Mutating an antibody Fv against a MIP18 family-like protein

The target is a MIP18 family-like domain-containing protein from Chloroflexota.

Target sequence: MQSEVEKIRTALREVIDFEIGLDVVALGLIRNVEVTDDAVTITMILTSPMCPMASFMVQQVQEQASGTTDKSINVVLGREMWKPDMMEQEARDALGI

Starting Fv, numbered sequentially along each chain: VH: QVQLVQSGAEVKKPGASVKVSCKASGYNANAAPIHWVRQAPGQGLEWVGWILMALGITFYAQKFRGRVTMTRDTSISTAYMELSRLRSDDTAVYYCARLPLLSYLQPVKDLPWGRGTLVTVSS VL: QAVLTQPPSVSGAPGQRVTISCTGSSSNIGAGFYVHWYQQLPGTAPKLLIYENSNRPSGVPDRFSGSKSGTSASLAITGLQAEDEADYYCQSADFSEPQFVFGGGTQLTVL

Backbone model:
Amino acid sequence: MQSEVEKIRTALREVIDFEIGLDVVALGLIRNVEVTDDAVTITMILTSPMCPMASFMVQQVQEQASGTTDKSINVVLGREMWKPDMMEQEARDALGI
Amino acid sequence: QVQLVQSGAEVKKPGASVKVSCKASGYNANAAPIHWVRQAPGQGLEWVGWILMALGITFYAQKFRGRVTMTRDTSISTAYMELSRLRSDDTAVYYCARLPLLSYLQPVKDLPWGRGTLVTVSS
Amino acid sequence: QAVLTQPPSVSGAPGQRVTISCTGSSSNIGAGFYVHWYQQLPGTAPKLLIYENSNRPSGVPDRFSGSKSGTSASLAITGLQAEDEADYYCQSADFSEPQFVFGGGTQLTVL
Repeated sequence: MQSEVEKIRTALREVIDFEIGLDVVALGLIRNVEVTDDAVTITMILTSPMCPMASFMVQQVQEQASGTTDKSINVVLGREMWKPDMMEQEARDALGI
Repeated sequence: QVQLVQSGAEVKKPGASVKVSCKASGYNANAAPIHWVRQAPGQGLEWVGWILMALGITFYAQKFRGRVTMTRDTSISTAYMELSRLRSDDTAVYYCARLPLLSYLQPVKDLPWGRGTLVTVSS
Repeated sequence: QAVLTQPPSVSGAPGQRVTISCTGSSSNIGAGFYVHWYQQLPGTAPKLLIYENSNRPSGVPDRFSGSKSGTSASLAITGLQAEDEADYYCQSADFSEPQFVFGGGTQLTVL
């Protein structure tokens, strides 16, 4: 389970927020990855409640995750409000925040 | 108070490569992406791509993939854009710039453009 | 072929109001991406004029204003002055072919 979660999170680093220049894992947008016998559920959030890219980002996360497993992939939008401190430290340093 | 200082004009022959530099100075010189935008004589602005200075991550416009390479040297806060297999329609002024990020990630401050580097491709 | 369409030219007399349109699609402005505007005086680099649809950076007069509705954005200039004669570009992002995009530019003439 931890190994499968780690593989999925690594694959999700291919999904870039092209406006910010950082991947969705570095931005702290992937809040949870739950793996069951037949499904993977990924909870993600967006940097803004009005993010114009929501459906596109969900599609990209689903495509990258589906490349790691034959299990069904469910991507759901979480209700957490994104904060800059959710970013990996190296990502915050790269933006100077 | 970020300034972007670009390298001087270049004259190249078709098939050659050119490498343009863009030195960032001021506080947070290595922060935020550096964008490259070109403008052919008498034409509009065309986005080429960006590089995130601190991490070296790049994103290129589809038109330039396979011909453009963006790099940086953080020790001198300098971004580079190299364009290969030049042809006459690559003749343009090449700007480096900081473009707006989302305001809650970066307060709007001086978002400078370099003065541009003229690249002329002719035989 | 610009992803964002602007009129090639507009003109106005001193003191008048002009508008410059920026027409996009559902994959850019219509998706909710911000629109930014740049002024380019002859022989100079572009300068940020409006960011995030309607905000003015420090030093930009309030006679410049921006708006966005649906798949389009508009730059309005009131009290037109001779020094406003320049090229104007809108800029946004597009997710159908992920990249930053500029409008084709509008040459403003003050008559």

Every structure and every effect on binding described here is computed rather than measured.

The first mutant carries heavy-chain Ile57Arg in CDR-H2, where the isoleucine only grazes target Gly21. What this mutation does to predicted binding is strengthen it greatly, and the mutant becomes the running best. The arginine lies against target Ile16 and hydrogen bonds to the backbone of Gly21. Its advantage probably comes from combining reach with a polar tip that can donate to a backbone carbonyl.

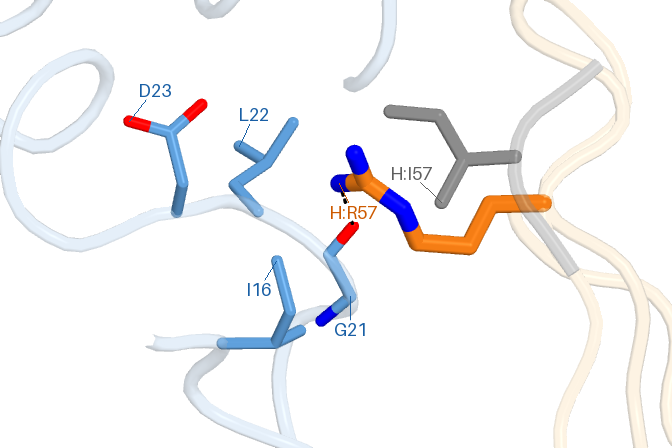
Heavy-chain Ile57Arg is shown with the old side chain in gray, the new one in orange, and target Ile16, Gly21, Leu22 and Asp23 in blue. Each close-up shows one of several predicted models, with close polar atoms joined by dashes; the discussion ignores those that don't recur across predictions.

The next mutant pairs heavy-chain Ala54Leu with light-chain Ala93Trp. The first alanine rests on target Ala94, and the second, in CDR-L3, meets target Phe18 and Glu19. In this model, the pair appears to leave the antibody worse at binding, and it is dropped. Both new residues keep those partners, and the leucine adds target Asp93. However, heavy-chain Trp50 loses its hydrogen bond to target Phe18, heavy-chain Arg57 leaves target Ile16, and light-chain Phe33 leaves target Phe18. Added bulk may displace these neighbors, though neither mutation can be blamed alone.

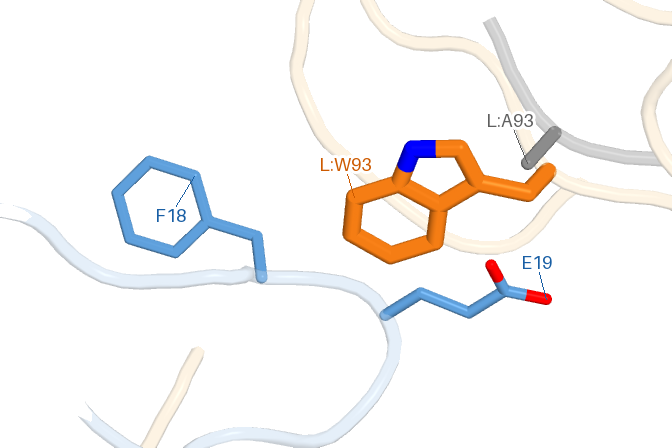
Light-chain Ala93Trp is shown beside target Phe18 and Glu19.

Heavy-chain Leu52Asn and Ala54Thr alter CDR-H2 residues that touch target Leu22 and Ala94, respectively. The prediction reads as a probable loss in affinity, so the running best stands. Threonine keeps the contact with target Ala94, but asparagine only skims the surface. Heavy-chain Arg57 also trades its hydrogen bond to target Gly21 for a salt bridge with Asp23. That trade or the weaker hydrophobic contact could be responsible, and the two mutations' effects cannot be separated.

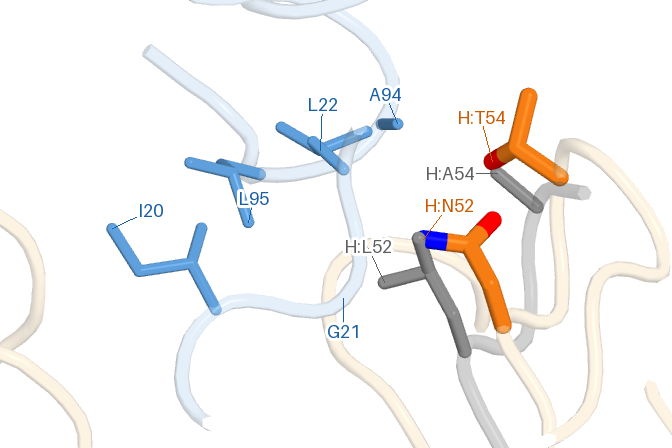
Heavy-chain Leu52Asn and Ala54Thr are shown with target Ile20, Gly21, Leu22, Ala94 and Leu95.

Light-chain Phe33Tyr adds a hydroxyl to a CDR-L1 ring that contacts target Phe18, Glu19, Pro52 and Met53. If we introduce it, we can expect steady binding, and it is not kept. Tyrosine meets the same residues without forming a hydrogen bond to the target, which suggests that the hydroxyl has little to do here.

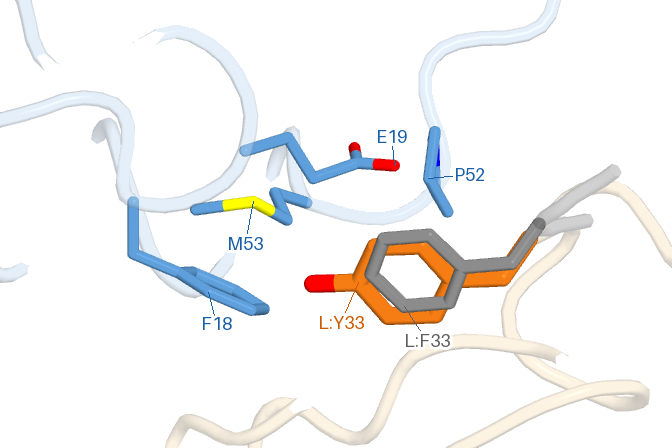
Light-chain Phe33Tyr appears among target Phe18, Glu19, Pro52 and Met53.

Heavy-chain Leu55Ile moves the branch point of a CDR-H2 side chain that leans on target Ala94. The computed effect on binding is neutral, and leucine stays. Isoleucine makes only glancing contact with target Gly21 and Leu22, and heavy-chain Trp50 loses its hydrogen bond to target Phe18. Apparently neither that bond nor the leucine's contact is indispensable.

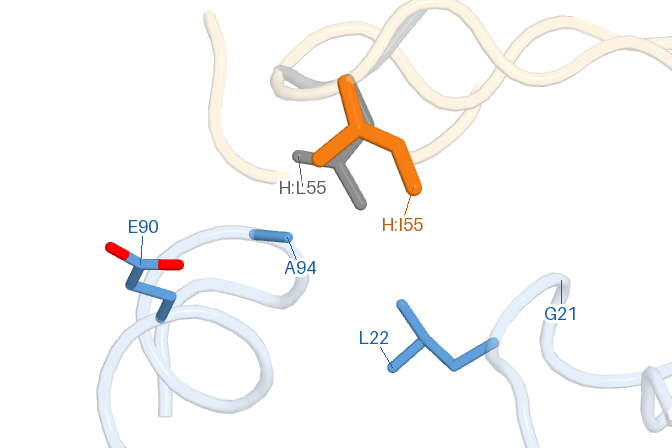
Heavy-chain Leu55Ile is drawn with target Gly21, Leu22, Glu90 and Ala94.

Heavy-chain Ala31Ser changes a CDR-H1 residue at the fringe of target Ala94, Leu95 and Gly96. The model suggests that affinity remains about where it was, so the mutation is set aside. Serine settles against target Leu95, and heavy-chain Tyr104 gains packing and a hydrogen bond with target Thr47, while heavy-chain Trp50 loses its bond to target Phe18. These shifts may offset one another.

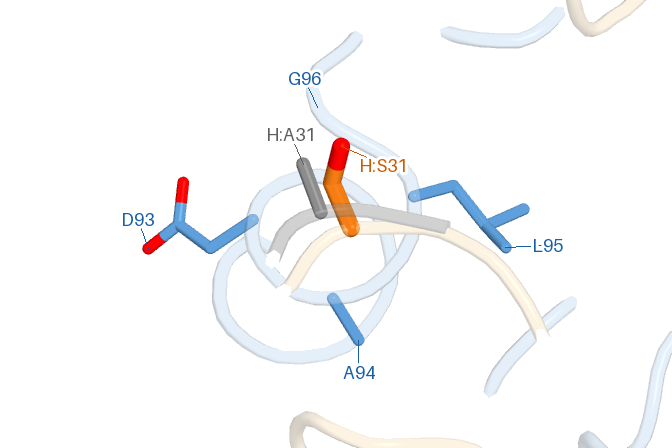
Heavy-chain Ala31Ser is shown near target Asp93, Ala94, Leu95 and Gly96.

Light-chain Ala93Ser returns to the CDR-L3 alanine touching target Phe18 and Glu19. What it does to modelled binding is strengthen it, and it joins heavy-chain Arg57 in the running best. Serine preserves both contacts and adds a hydrogen bond to target Glu19, although heavy-chain Leu55 slips off target Ala94. The likely benefit is a donor for the carboxylate that fits in little more space than alanine, far less than the earlier tryptophan requires.

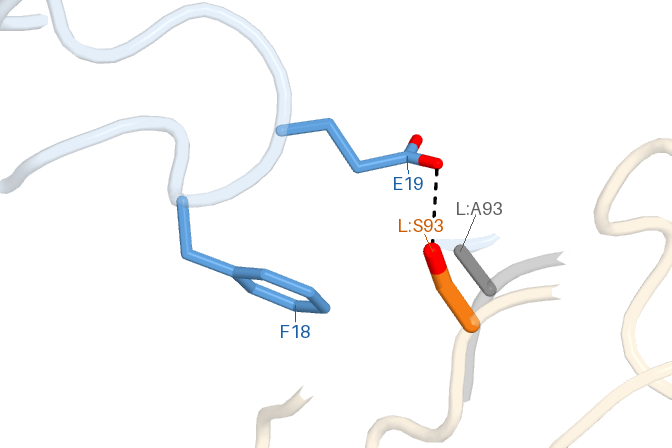
Light-chain Ala93Ser is shown beside target Phe18 and Glu19.

Heavy-chain Trp50Val replaces a CDR-H2 ring that covers target Phe18 and Gly21 and hydrogen bonds to the Phe18 backbone. In this model, the antibody appears far worse at binding, and tryptophan is retained. Valine makes no lasting contact with the target. Despite some new packing nearby, heavy-chain Phe59 loses target Phe18, and heavy-chain Ala32 loses its backbone hydrogen bond with target Ala94. Valine is probably too short to support this target loop, unsettling other parts of the interface.

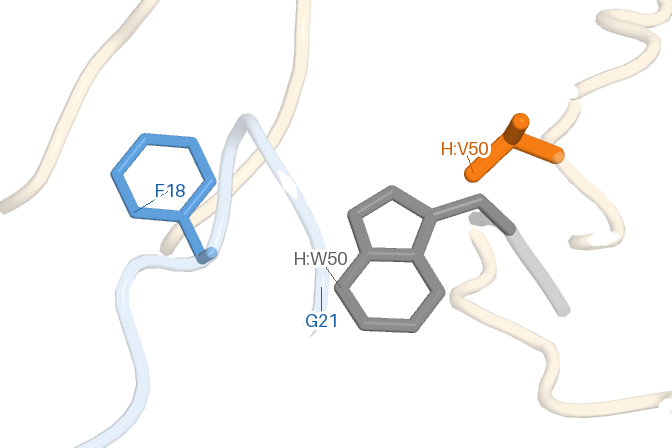
Heavy-chain Trp50Val is drawn with target Phe18 and Gly21.

Heavy-chain Arg57Trp exchanges the arginine that touches target Ile16 and bonds to the Gly21 backbone. The prediction here is a large loss in affinity, so arginine remains. Tryptophan gives up both interactions and lies on target Leu22 instead. Since isoleucine also fares poorly, the position seems to reward a flexible, far-reaching donor more than hydrophobic bulk.

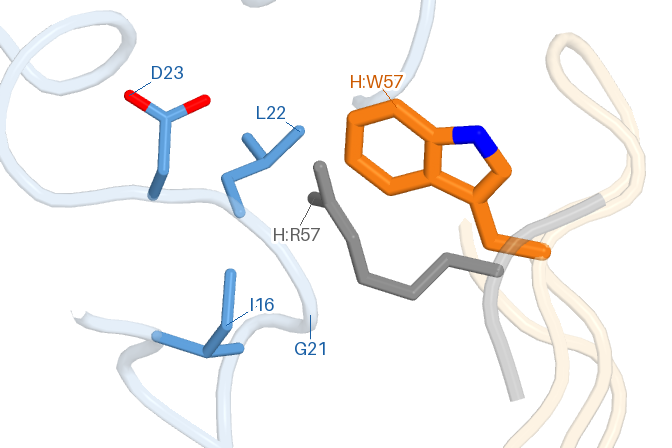
Heavy-chain Arg57Trp appears with target Ile16, Gly21, Leu22 and Asp23.

Heavy-chain Asn28His alters a CDR-H1 residue that just brushes target Gly96. On introducing it, we see essentially steady predicted binding, and the running best is unchanged. Histidine sits more fully against that glycine, but a residue with no side chain presumably offers little surface to bury.

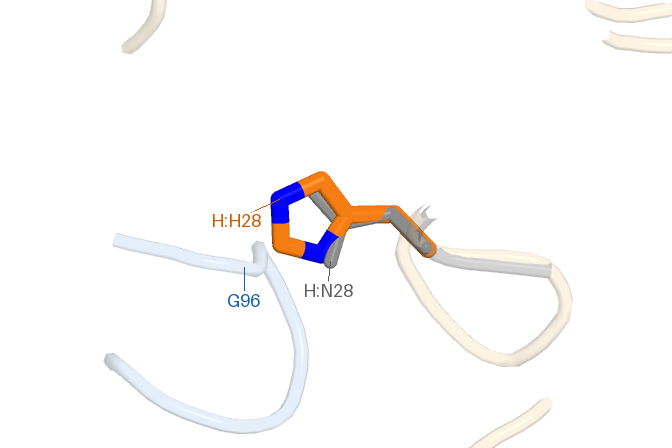
Heavy-chain Asn28His is shown next to target Gly96.

Heavy-chain Asn28Leu puts a hydrophobic residue in place of the same asparagine, with its faint contact to target Gly96. The effect on computed binding is neutral, and asparagine stays. Leucine, like histidine, rests on the glycine. Similar results from such different side chains suggest a peripheral, tolerant position.

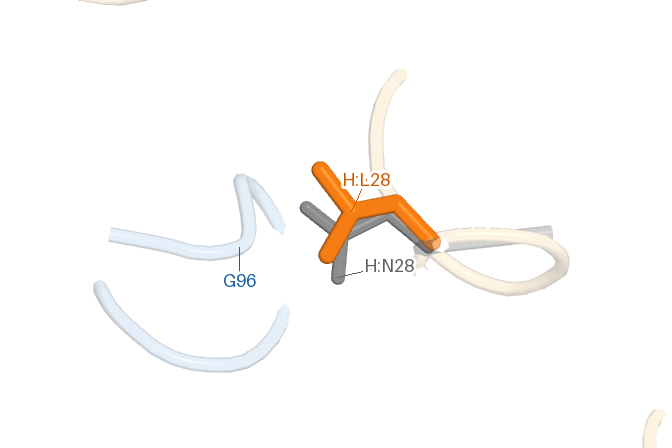
Heavy-chain Asn28Leu is shown next to target Gly96.

Heavy-chain Phe59Tyr modifies a CDR-H2 ring that lies against target Phe18. The model suggests that this leaves affinity where it was, and the mutation is not carried forward. Tyrosine makes the same contact, so the ring common to both residues probably does the work.

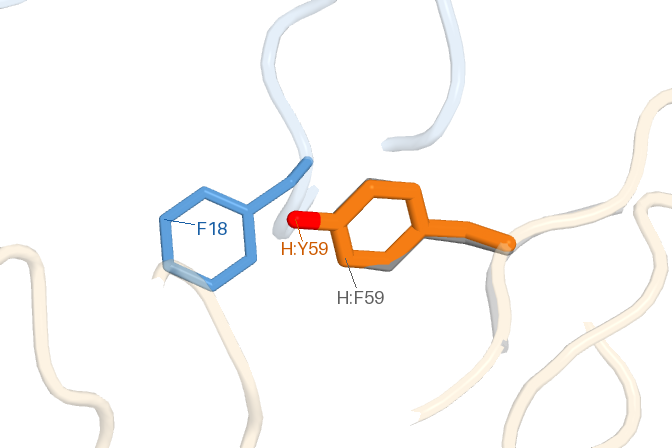
Heavy-chain Phe59Tyr is drawn beside target Phe18.

Heavy-chain Leu105Val shortens a CDR-H3 side chain in contact with target Trp82. What this does to predicted binding is leave it much as it is, and leucine is kept. Valine still reaches the target tryptophan, so either aliphatic residue seems adequate.

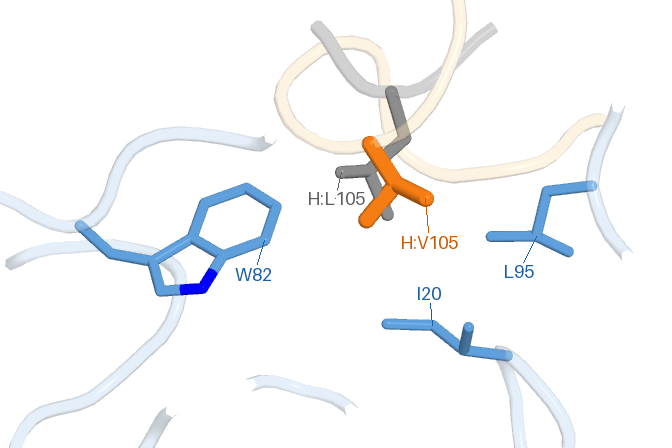
Heavy-chain Leu105Val appears with target Ile20, Trp82 and Leu95.

Light-chain Gly32Leu and Phe95Tyr come together, in CDR-L1 and CDR-L3, at positions that scarcely reach target Pro52. In this model, the pair appears to leave the antibody no better or worse at binding, and neither is adopted. Leucine finds target Met50, while tyrosine stays at the margin of Pro52. The new contact may be worth little, or the mutations may cancel.

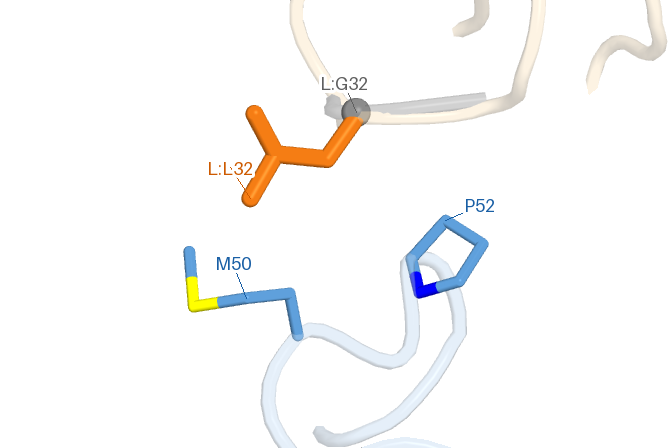
Light-chain Gly32Leu from the double mutant is shown with target Met50 and Pro52.

Light-chain Gly32Leu is now made alone, replacing the glycine on the edge of target Pro52. The prediction reads as probably no real difference in affinity, and glycine stays. Leucine again contacts target Met50. This argues against cancellation in the double mutant and suggests that neither mutation matters much.

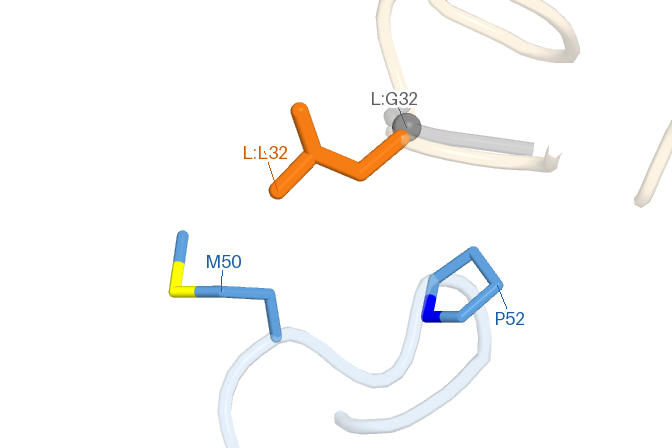
Light-chain Gly32Leu alone is shown with target Met50 and Pro52.

Heavy-chain Trp50Tyr revisits the tryptophan that spans target Phe18 and Gly21 and bonds to the Phe18 backbone. If we introduce tyrosine, we can expect binding to hold steady, so the running best stands. Tyrosine lies against both target residues and hydrogen bonds to the backbone of each. Set beside valine, it implies that the position needs a large aromatic side chain, with the extra hydrogen bond bringing no clear gain.

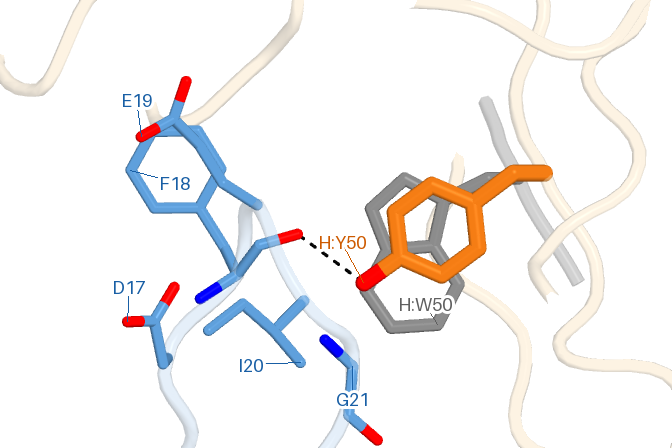
Heavy-chain Trp50Tyr is drawn with target Asp17, Phe18, Glu19, Ile20 and Gly21.

Heavy-chain Ala32Gly and Tyr104Glu change CDR-H1 and CDR-H3 together. The alanine shares a backbone-to-backbone hydrogen bond with target Ala94, while the tyrosine touches target Trp82 and bonds to the Thr47 backbone. The predicted effect on binding is favorable, and both mutations enter the running best. Glycine preserves the backbone bond, whereas glutamate loses the tyrosine's contacts and only grazes target Pro84. Meanwhile, heavy-chain Leu102 gains contact with target Thr47, and heavy-chain Leu105 with target Leu95. Removing bulk may let these leucines settle closer, but the contacts do not clearly explain the gain, and neither mutation can be credited alone.

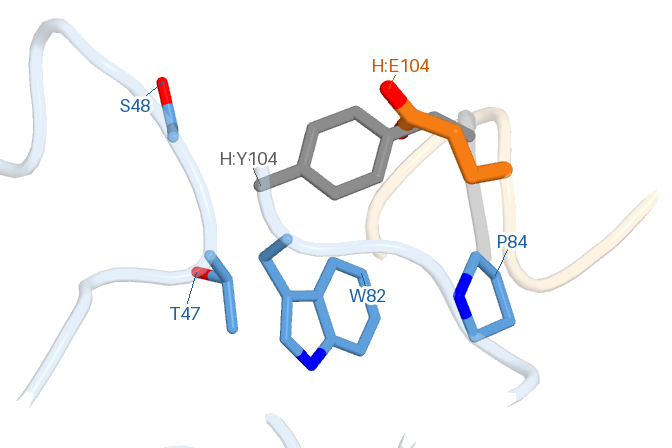
Heavy-chain Tyr104Glu is shown with target Thr47, Ser48, Trp82 and Pro84.

Light-chain Phe33Leu replaces the ring that meets target Phe18, Glu19, Pro52 and Met53. The model suggests that affinity stays about where it was, and phenylalanine is retained. Leucine holds on to only target Pro52 and Met53. Together with the tyrosine mutant, this suggests that covering those hydrophobic residues is sufficient and that a ring is optional.

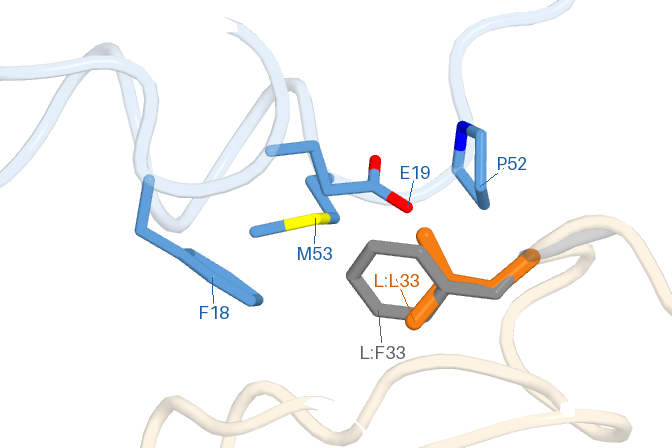
Light-chain Phe33Leu appears among target Phe18, Glu19, Pro52 and Met53.

The best design overall carries heavy-chain Ala32Gly, Ile57Arg and Tyr104Glu with light-chain Ala93Ser. It is predicted to bind far better than the starting Fv, and its interface is modelled with confidence.

Final sequence: VH: QVQLVQSGAEVKKPGASVKVSCKASGYNANAGPIHWVRQAPGQGLEWVGWILMALGRTFYAQKFRGRVTMTRDTSISTAYMELSRLRSDDTAVYYCARLPLLSELQPVKDLPWGRGTLVTVSS VL: QAVLTQPPSVSGAPGQRVTISCTGSSSNIGAGFYVHWYQQLPGTAPKLLIYENSNRPSGVPDRFSGSKSGTSASLAITGLQAEDEADYYCQSSDFSEPQFVFGGGTQLTVL

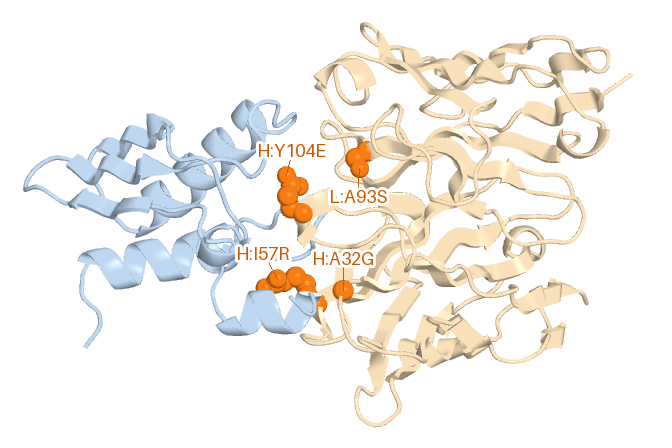
The whole final complex is shown with the target in pale blue, the antibody in pale orange, and the side chains that differ from the start as orange spheres.

Above all, the predictions favor a binder that grips the target loop from Ile16 to Leu22. They favor a large aromatic, tryptophan or tyrosine, at heavy-chain position 50 over target Phe18 and Gly21, an arginine at heavy-chain 57 to reach target Ile16 and the Gly21 backbone, and a small donor, serine, at light-chain 93 for target Glu19. Heavy-chain Phe59, for which tyrosine also serves, joins light-chain Pro98 and Phe100 around target Phe18, while heavy-chain Leu52 covers target Leu22.

Around this core, the favored design has a hydrophobic residue at light-chain 33 against target Pro52 and Met53, an aliphatic one at heavy-chain 105 against target Trp82, and a backbone hydrogen bond from heavy-chain 32 to target Ala94. Heavy-chain Gly32 and Glu104 are favored as a pair. Extra contact at heavy-chain 28 or 31 or light-chain 32 brings no evident benefit. The predictions argue most strongly against shrinking heavy-chain 50 to valine or placing isoleucine or tryptophan at heavy-chain 57. They also disfavor adding bulk at heavy-chain 54 and light-chain 93 together, and the polar combination of heavy-chain Asn52 and Thr54.